# Editing a nanobody against HypA

The target was the hydrogenase maturation factor HypA from the PVC group of bacteria.

Target sequence: MHEMSIAIEIVHQAERIAREHQASRVDEIEVEVGVMQQVVHEALHLAFEAAVEQTWLQGVKLRITEEPLAAICDDCQNTFTPQIDCFVCPRCGQANARITAGDQILLKSMVCQTPEETAES

Starting nanobody, numbered sequentially along the chain: QVQLQESGGGLVQAGGSLRLSCAAAGRVFGILLMGWFRQAPGKEREFVGTMFWNVGNTYYADSVKGRFIISRDNAKNTVYLQMNSLKPEDTAVYYCAAIAREAGAPQYRIYWGQGTQVTVSS

Structure prediction before any mutation:
């Protein structure tokens, strides 16, 4: 369920980008998934295959990479990775931090073909 | 702004039970994680347990496994800590913590409650 919603959003973004670039085919999509999303990679692959089934994207290769959690301490500007068992800044001990990475799902890249490329000899 | 408010602390005899609550109040857009930490006098704040909000997975410190249970009410943005078989060594200030995002804010942040005292007498 969670992975299916993510897969649908990936397909939507891929279709938008492909349209903007007038792509005739998409060969590969790379998605970076933040660790806080708690995504099971195998489940996302299956959901993505289901989401592209019987569409013009069927058979596209999906590559998933994981983005680790990162935070910045607002008190001392130290950057750190919060752990599930430790949320305080390791430099100053304060707990005033904002998350800068690991909380998103990003379409990082697409490998596409356009009609001009396929016509080249 | 997101604010965490704990309640339910108090004095209890060893072997007893106590239930803590922590509500995320304010304009909450989303919660990734909520959980509990504690700090006894003269000691560092230590992990008790956390729950990943969407999937419901829970993680506990070894010292509380089997005795403490984290649960949630999604509609109220509230996490609970059921503490059973309490021991004098469980005496501490218990803090709620969350990784959450305020509506309209660009980033998730780490939030902490003010803490609630739990005292376990022998």
């Amino acid at each position: 369920m969670h992975e299916m919603s993510i897969a649908i959003e990936i397909v939507h973004q891929a279709e938008r980008i492909a349209r903007e670039h007038q792509a005739s085919r998409v060969d590969e999509i790379e998605v970076e998934v933040g660790v806080m999303q708690q995504v099971v990679h195998e489940a996302l692959h299956l959901a993505f295959e289901a989401a592209v089934e019987q569409t013009w994207l069927q058979g596209v290769k999906l590559r998933i990479t994981e983005e680790p959690l990162a935070a910045i301490c607002d008190d001392c500007q130290n950057t750190f990775t919060p752990q599930i068992d430790c949320f305080v800044c390791p430099r100053c001990g304060q707990a005033n931090a904002r998350i800068t990475a690991g909380d998103q799902i990003l379409l990082k890249s697409m490998v596409c073909q356009t009609p001009e490329e396929t016509a080249e000899s | 702004q997101v604010q965490l408010q704990e309640s339910g602390g108090g004095l209890v005899q060893a072997g007893g039970s106590l239930r803590l609550s922590c509500a995320a109040a304010g304009r909450v857009f989303g919660i990734l994680l909520m959980g509990w930490f504690r700090q006894a006098p003269g000691k560092e704040r230590e992990f008790v347990g956390t729950m990943f909000w969407n999937v419901g997975n829970t993680y506990y410190a070894d010292s509380v496994k089997g005795r403490f249970i984290i649960s949630r009410d999604n509609a109220k943005n509230t996490v609970y800590l059921q503490m059973n078989s309490l021991k004098p060594e469980d005496t501490a200030v218990y803090y709620c913590a969350a990784i959450a995002r305020e509506a309209g804010a660009p980033q998730y942040r780490i939030y902490w409650g003010q803490g609630t005292q739990v005292t376990v007498s022998s």

All structures and outcomes described here were predicted by computation, and none was measured.

## Round 1: N54R

N54R, in CDR2, was predicted to be harmless but brought no gain, and was not kept. The asparagine had no lasting contact with the target. Arginine lay against target H2 and Q38, formed a salt bridge with E3 and hydrogen-bonded to the Q38 backbone. Binder Y108 meanwhile lost its contact with target D103, which may have offset these additions.

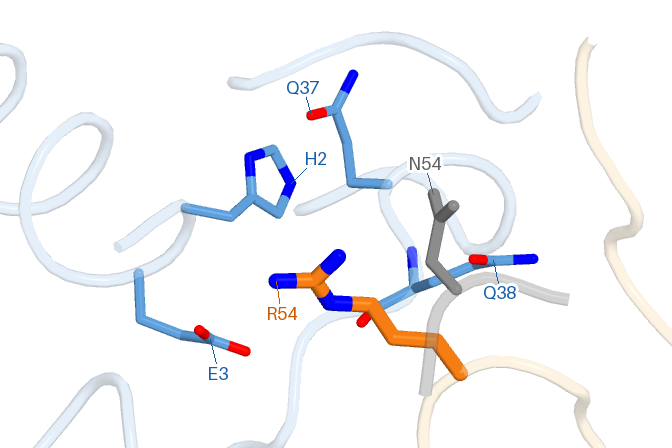
N54R near target H2, E3, Q37 and Q38, with the old side chain gray, the new one orange and target residues blue. Here and below, any dashes link polar atoms that lie close in one sampled model; a bond that most other predictions lack is treated as absent in the text.

## Round 2: N57R and R109Y

With N57R and R109Y the design ranked higher and became the running best. In CDR2, R57 turned a marginal contact with target Q38 into a hydrogen bond. In CDR3, Y109 gave up the arginine's salt bridge to target D74 and hydrogen bond to N96, but still rested against R98 without placing a positive charge beside it. Either the new bond or relief of that repulsion could explain the gain.

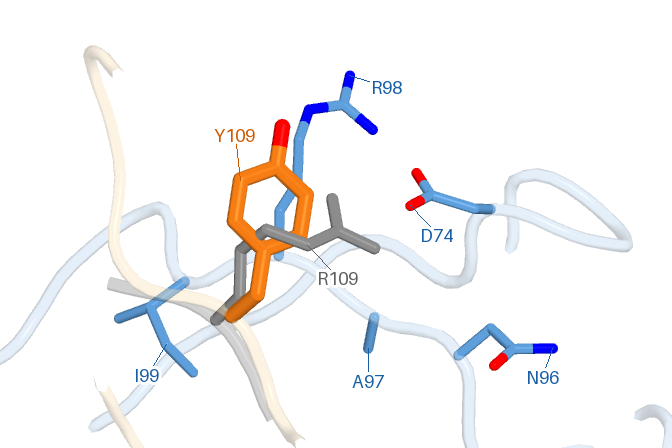
R109Y with target D74, N96 and R98.

## Round 3: L32V

L32V, in CDR1, had a strongly negative predicted effect and was dropped. Leucine had nestled against target M36; with valine, the complex could not be modelled reliably. The shorter, β-branched side chain probably fitted this hydrophobic contact poorly.

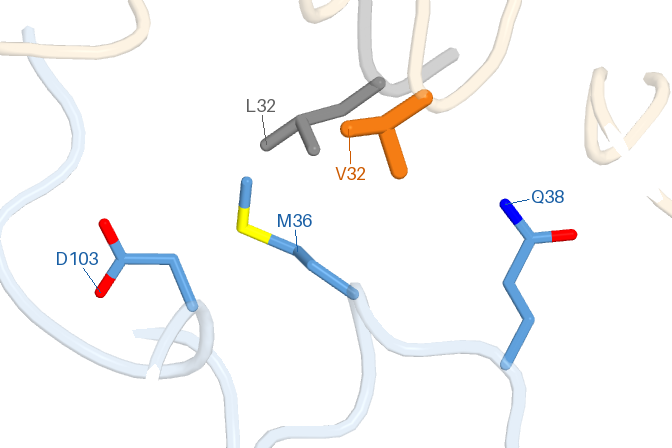
L32V with target M36, Q38 and D103.

## Round 4: R57H and Q107Y

The pair R57H and Q107Y ranked lower and was set aside. H57 only grazed target Q38, losing the arginine's hydrogen bond. In CDR3, Y107 kept contact with target R98 but lost the glutamine's hydrogen bonds to R98 and the I99 backbone. Both rings thus gave up polar interactions, and either could have been responsible.

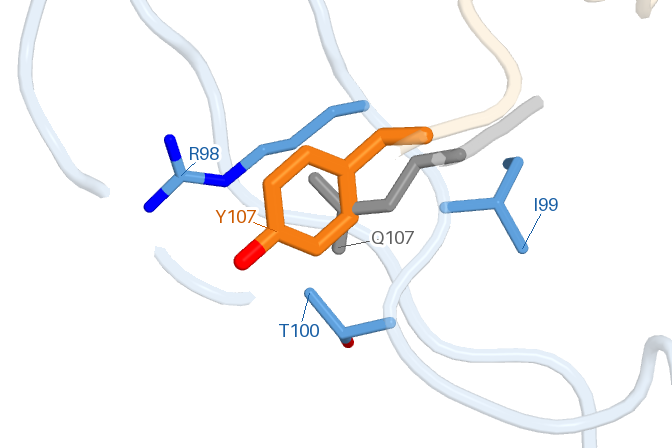
Q107Y with target R98, I99 and T100.

## Round 5: F52R and V55L

F52R and V55L, both in CDR2, weakened predicted binding and were not retained. F52 had spanned target M36, Q38 and I84, whereas arginine kept only I84. V55 had touched target H2 and Q38, but leucine merely brushed Q38. Binder R57 also lost its bond to Q38. New contacts elsewhere apparently did not make up for these losses.

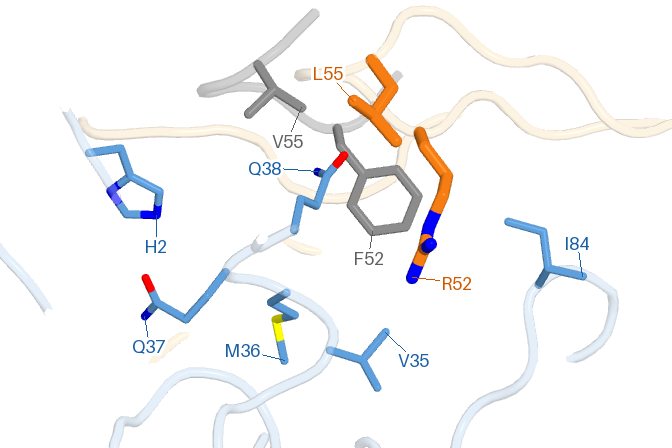
F52R and V55L with target H2, M36, Q38 and I84.

## Round 6: N54R and Y108R

Together, N54R and Y108R had a positive predicted effect, giving a new running best. R54 replaced an unengaged asparagine, hydrogen-bonding to target H2 and Q37 and touching I6. In CDR3, R108 preserved the tyrosine's backbone pairing with target I99 and its contacts with I99 and D103. It added a salt bridge to D103 and a hydrogen bond to that residue's backbone. Charge complementarity plausibly helped, although Y108R was never tested alone.

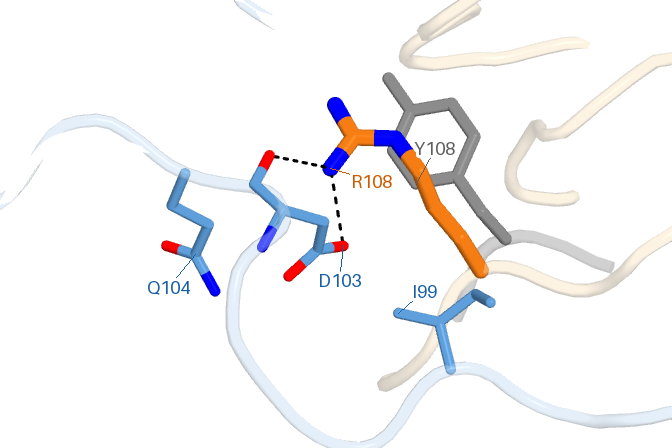
Y108R with target I99, D103 and Q104.

## Round 7: I99L and I110L

The design carrying I99L and I110L, both in CDR3, ranked far lower and was discarded. At binder position 99, leucine still met target I99 but lost F87. L110 kept target F87 and the backbone bond to A97, but no longer fitted against P82, A97 or I99. Since leucine and isoleucine are isomers, this hydrophobic patch seemed sensitive to side-chain shape.

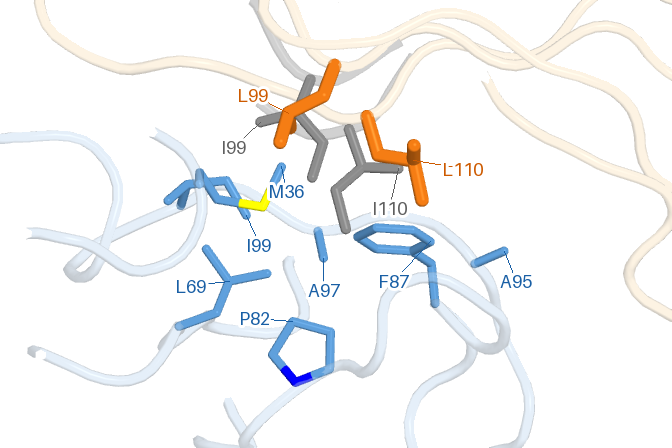
I99L and I110L with target P82, F87, A97 and I99.

## Round 8: V55L and R108H

Predicted binding was much weaker with V55L and R108H, so the running best stood. L55 lost the valine's contact with target H2 and only skimmed Q38, while binder R54 and R57 lost bonds to the target backbone. H108 still paired with target I99 and hydrogen-bonded to D103, but histidine, usually uncharged, made no salt bridge. The cost could have come from either site.

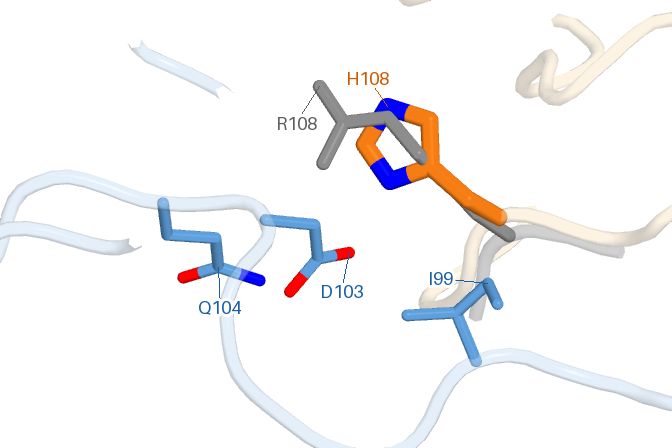
R108H with target I99, D103 and Q104.

## Round 9: L33K

L33K, in CDR1, was predicted to be very harmful and was rejected. Leucine had rested against target F87, and the lysine variant yielded no dependable binding arrangement. Burying a charge beside that aromatic ring was probably too costly.

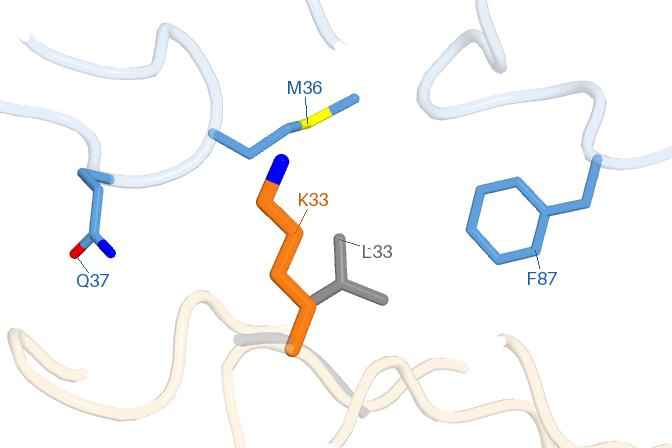
L33K, laid onto the earlier design's pose, with target M36, Q37 and F87.

## Round 10: R108S and R109-site edit Y109K

R108S with Y109K ranked lower and was not carried forward. S108 maintained the backbone pairing with target I99 and hydrogen-bonded to D103, but lacked the salt bridge. K109 made only glancing contact around target R98, where tyrosine had sat closely. Losing a favorable charge pair and bringing a positive charge back near R98 were both plausible causes.

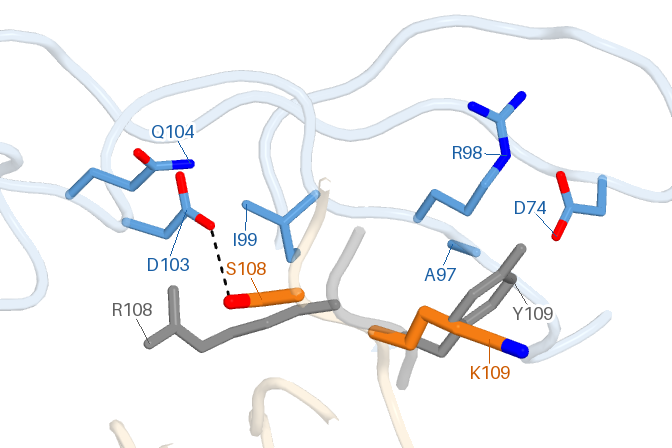
R108S and Y109K with target R98, I99 and D103.

## Round 11: L32V and F52Y

Combining L32V with F52Y had a large negative predicted effect, and both were dropped. Binder L32 had contacted target M36 and Q37, and F52 had covered M36, Q38 and I84; the variant could not be docked with confidence. L32V had done the same alone, so this round said little about the tyrosine.

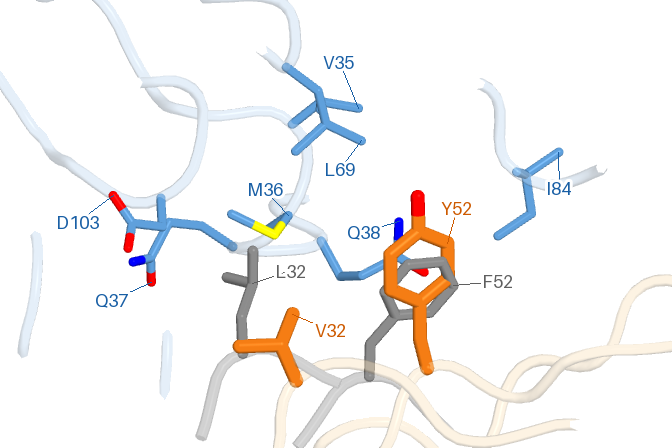
L32V and F52Y with target M36, Q37, Q38 and I84.

## Round 12: L33I and Y59R

L33I and Y59R were predicted to be very harmful as a pair and were not kept. Binder L33 had lain against target F87, and Y59, in CDR2, against I84. No trustworthy complex emerged after the edits. Altered branching beside F87 or a charge beside I84 could each have disturbed the nonpolar fit.

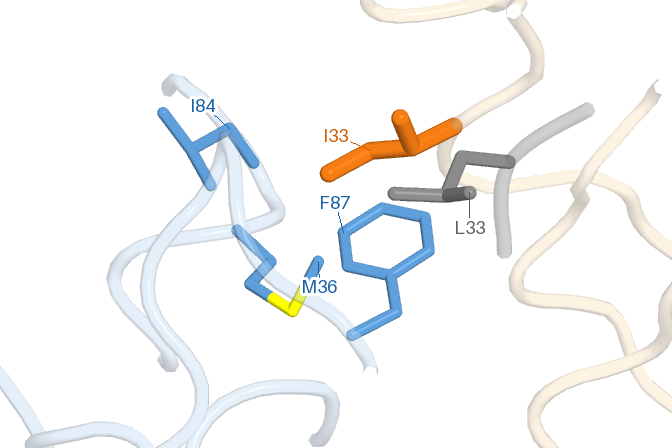
L33I with target M36, I84 and F87.

## Round 13: Q107I and I110K

Q107I plus I110K gave weaker predicted binding, leaving the running best unchanged. The nanobody adopted a different pose. I107 paired with the target I99 backbone and touched D103, where the glutamine had been only loosely engaged. K110 had no persistent contact, abandoning the isoleucine's seat among target P82, F87, A97 and I99. That nonpolar site probably disfavored lysine, though the edits were not separated.

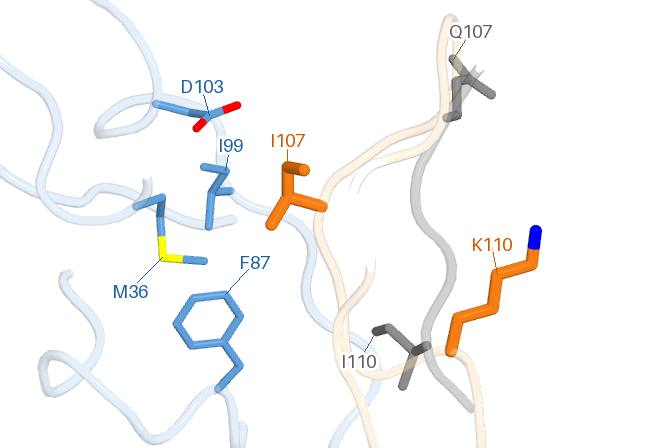
Q107I and I110K, with the old binder laid onto the new pose, near target M36, F87, I99 and D103.

## Round 14: R54G

On its own, R54G ranked lower, so the arginine stayed. Glycine lost the hydrogen bonds to target H2 and Q37 and the contact with I6, and binder R57 let go of the Q38 backbone. Arginine therefore appeared useful in this setting, although replacing asparagine with it had made no difference in round 1. Glycine may also have loosened the loop.

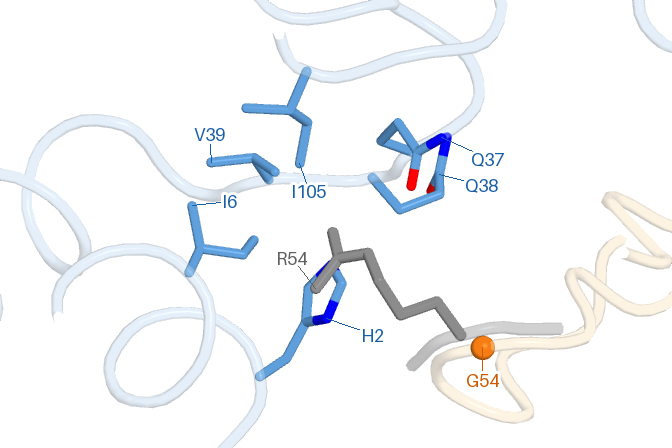
R54G with target H2, I6, Q37 and Q38.

## Round 15: V55T

V55T was predicted to be helpful and entered the running best. Valine had touched target H2, whereas threonine settled against Q38. Binder L33 regained target M36, while R54 lost a hydrogen bond to Q37 and R57 lost its bond to the Q38 backbone. A small polar side chain may suit these surroundings, but the contacts did not clearly explain the gain.

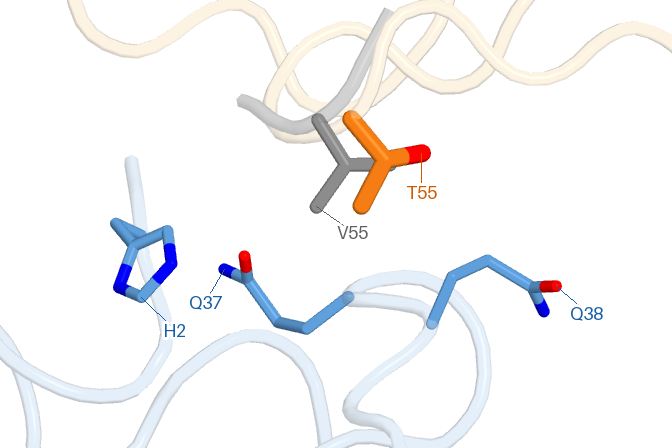
V55T with target H2, Q37 and Q38.

## Round 16: F52V and Y59N

With F52V and Y59N, predicted binding became far weaker, and neither edit was kept. Both binder rings had contacted target I84, and F52 had also reached M36 and Q38. The variant had no reliably predicted placement, probably because the smaller side chains left too much of this surface uncovered.

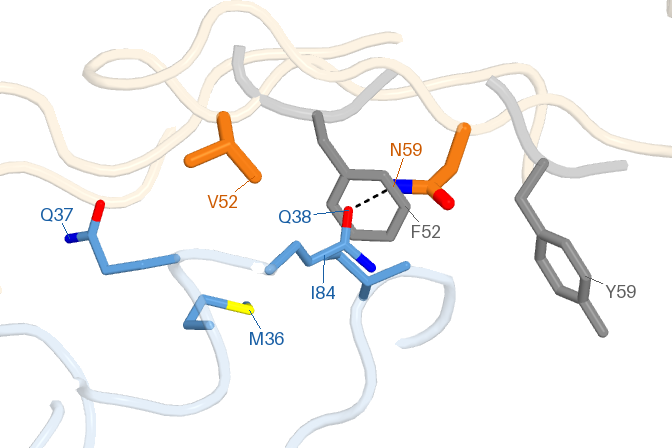
F52V and Y59N with target M36, Q38 and I84.

## The final design

The best design overall came from round 15 and carried N54R, V55T, N57R, Y108R and R109Y. It ranked far higher than the starting nanobody, and its interface was predicted with moderate confidence.

Final sequence: QVQLQESGGGLVQAGGSLRLSCAAAGRVFGILLMGWFRQAPGKEREFVGTMFWRTGRTYYADSVKGRFIISRDNAKNTVYLQMNSLKPEDTAVYYCAAIAREAGAPQRYIYWGQGTQVTVSS

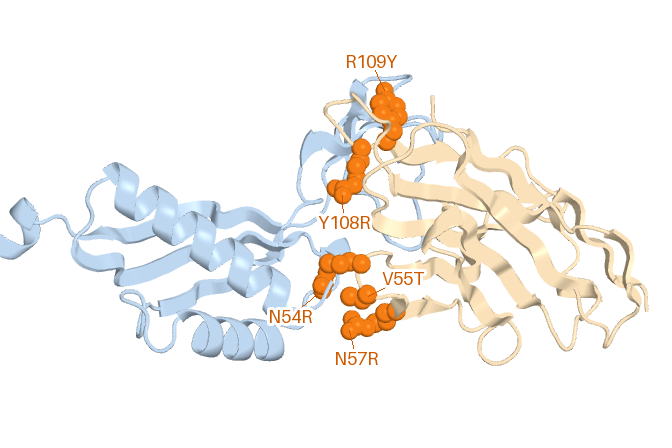
The final complex, with the target pale blue, the binder pale orange and side chains that differ from the start as orange spheres.

## What HypA wants from a binder

The predictions favored a closely fitted hydrophobic core over target M36, I84, F87 and I99. On the binder, this meant leucines at 32 and 33, aromatic rings at 52 and 59, and isoleucines at 99 and 110. Framework residues F37, F47 and W112 also contributed contacts but were never varied.

Around that core, the predictions favored long or polar side chains matched to their neighbors. Binder R54, T55 and R57 faced target E3, Q37 and Q38. Binder R108 complemented target D103, while uncharged Y109 and the hydrogen-bonding Q107 sat beside target R98. The backbone bonds from binder 108 and 110 to target I99 and A97 held CDR3 along a target strand.

The changes to avoid, by these predictions, were shrinking, rebranching or charging the core residues, and probably also placing leucine at binder position 55, removing the charge at 108 or putting a positive one at 109. Only L32V, L33K and R54G were shown to be unfavorable in isolation; the other warnings rested on paired edits.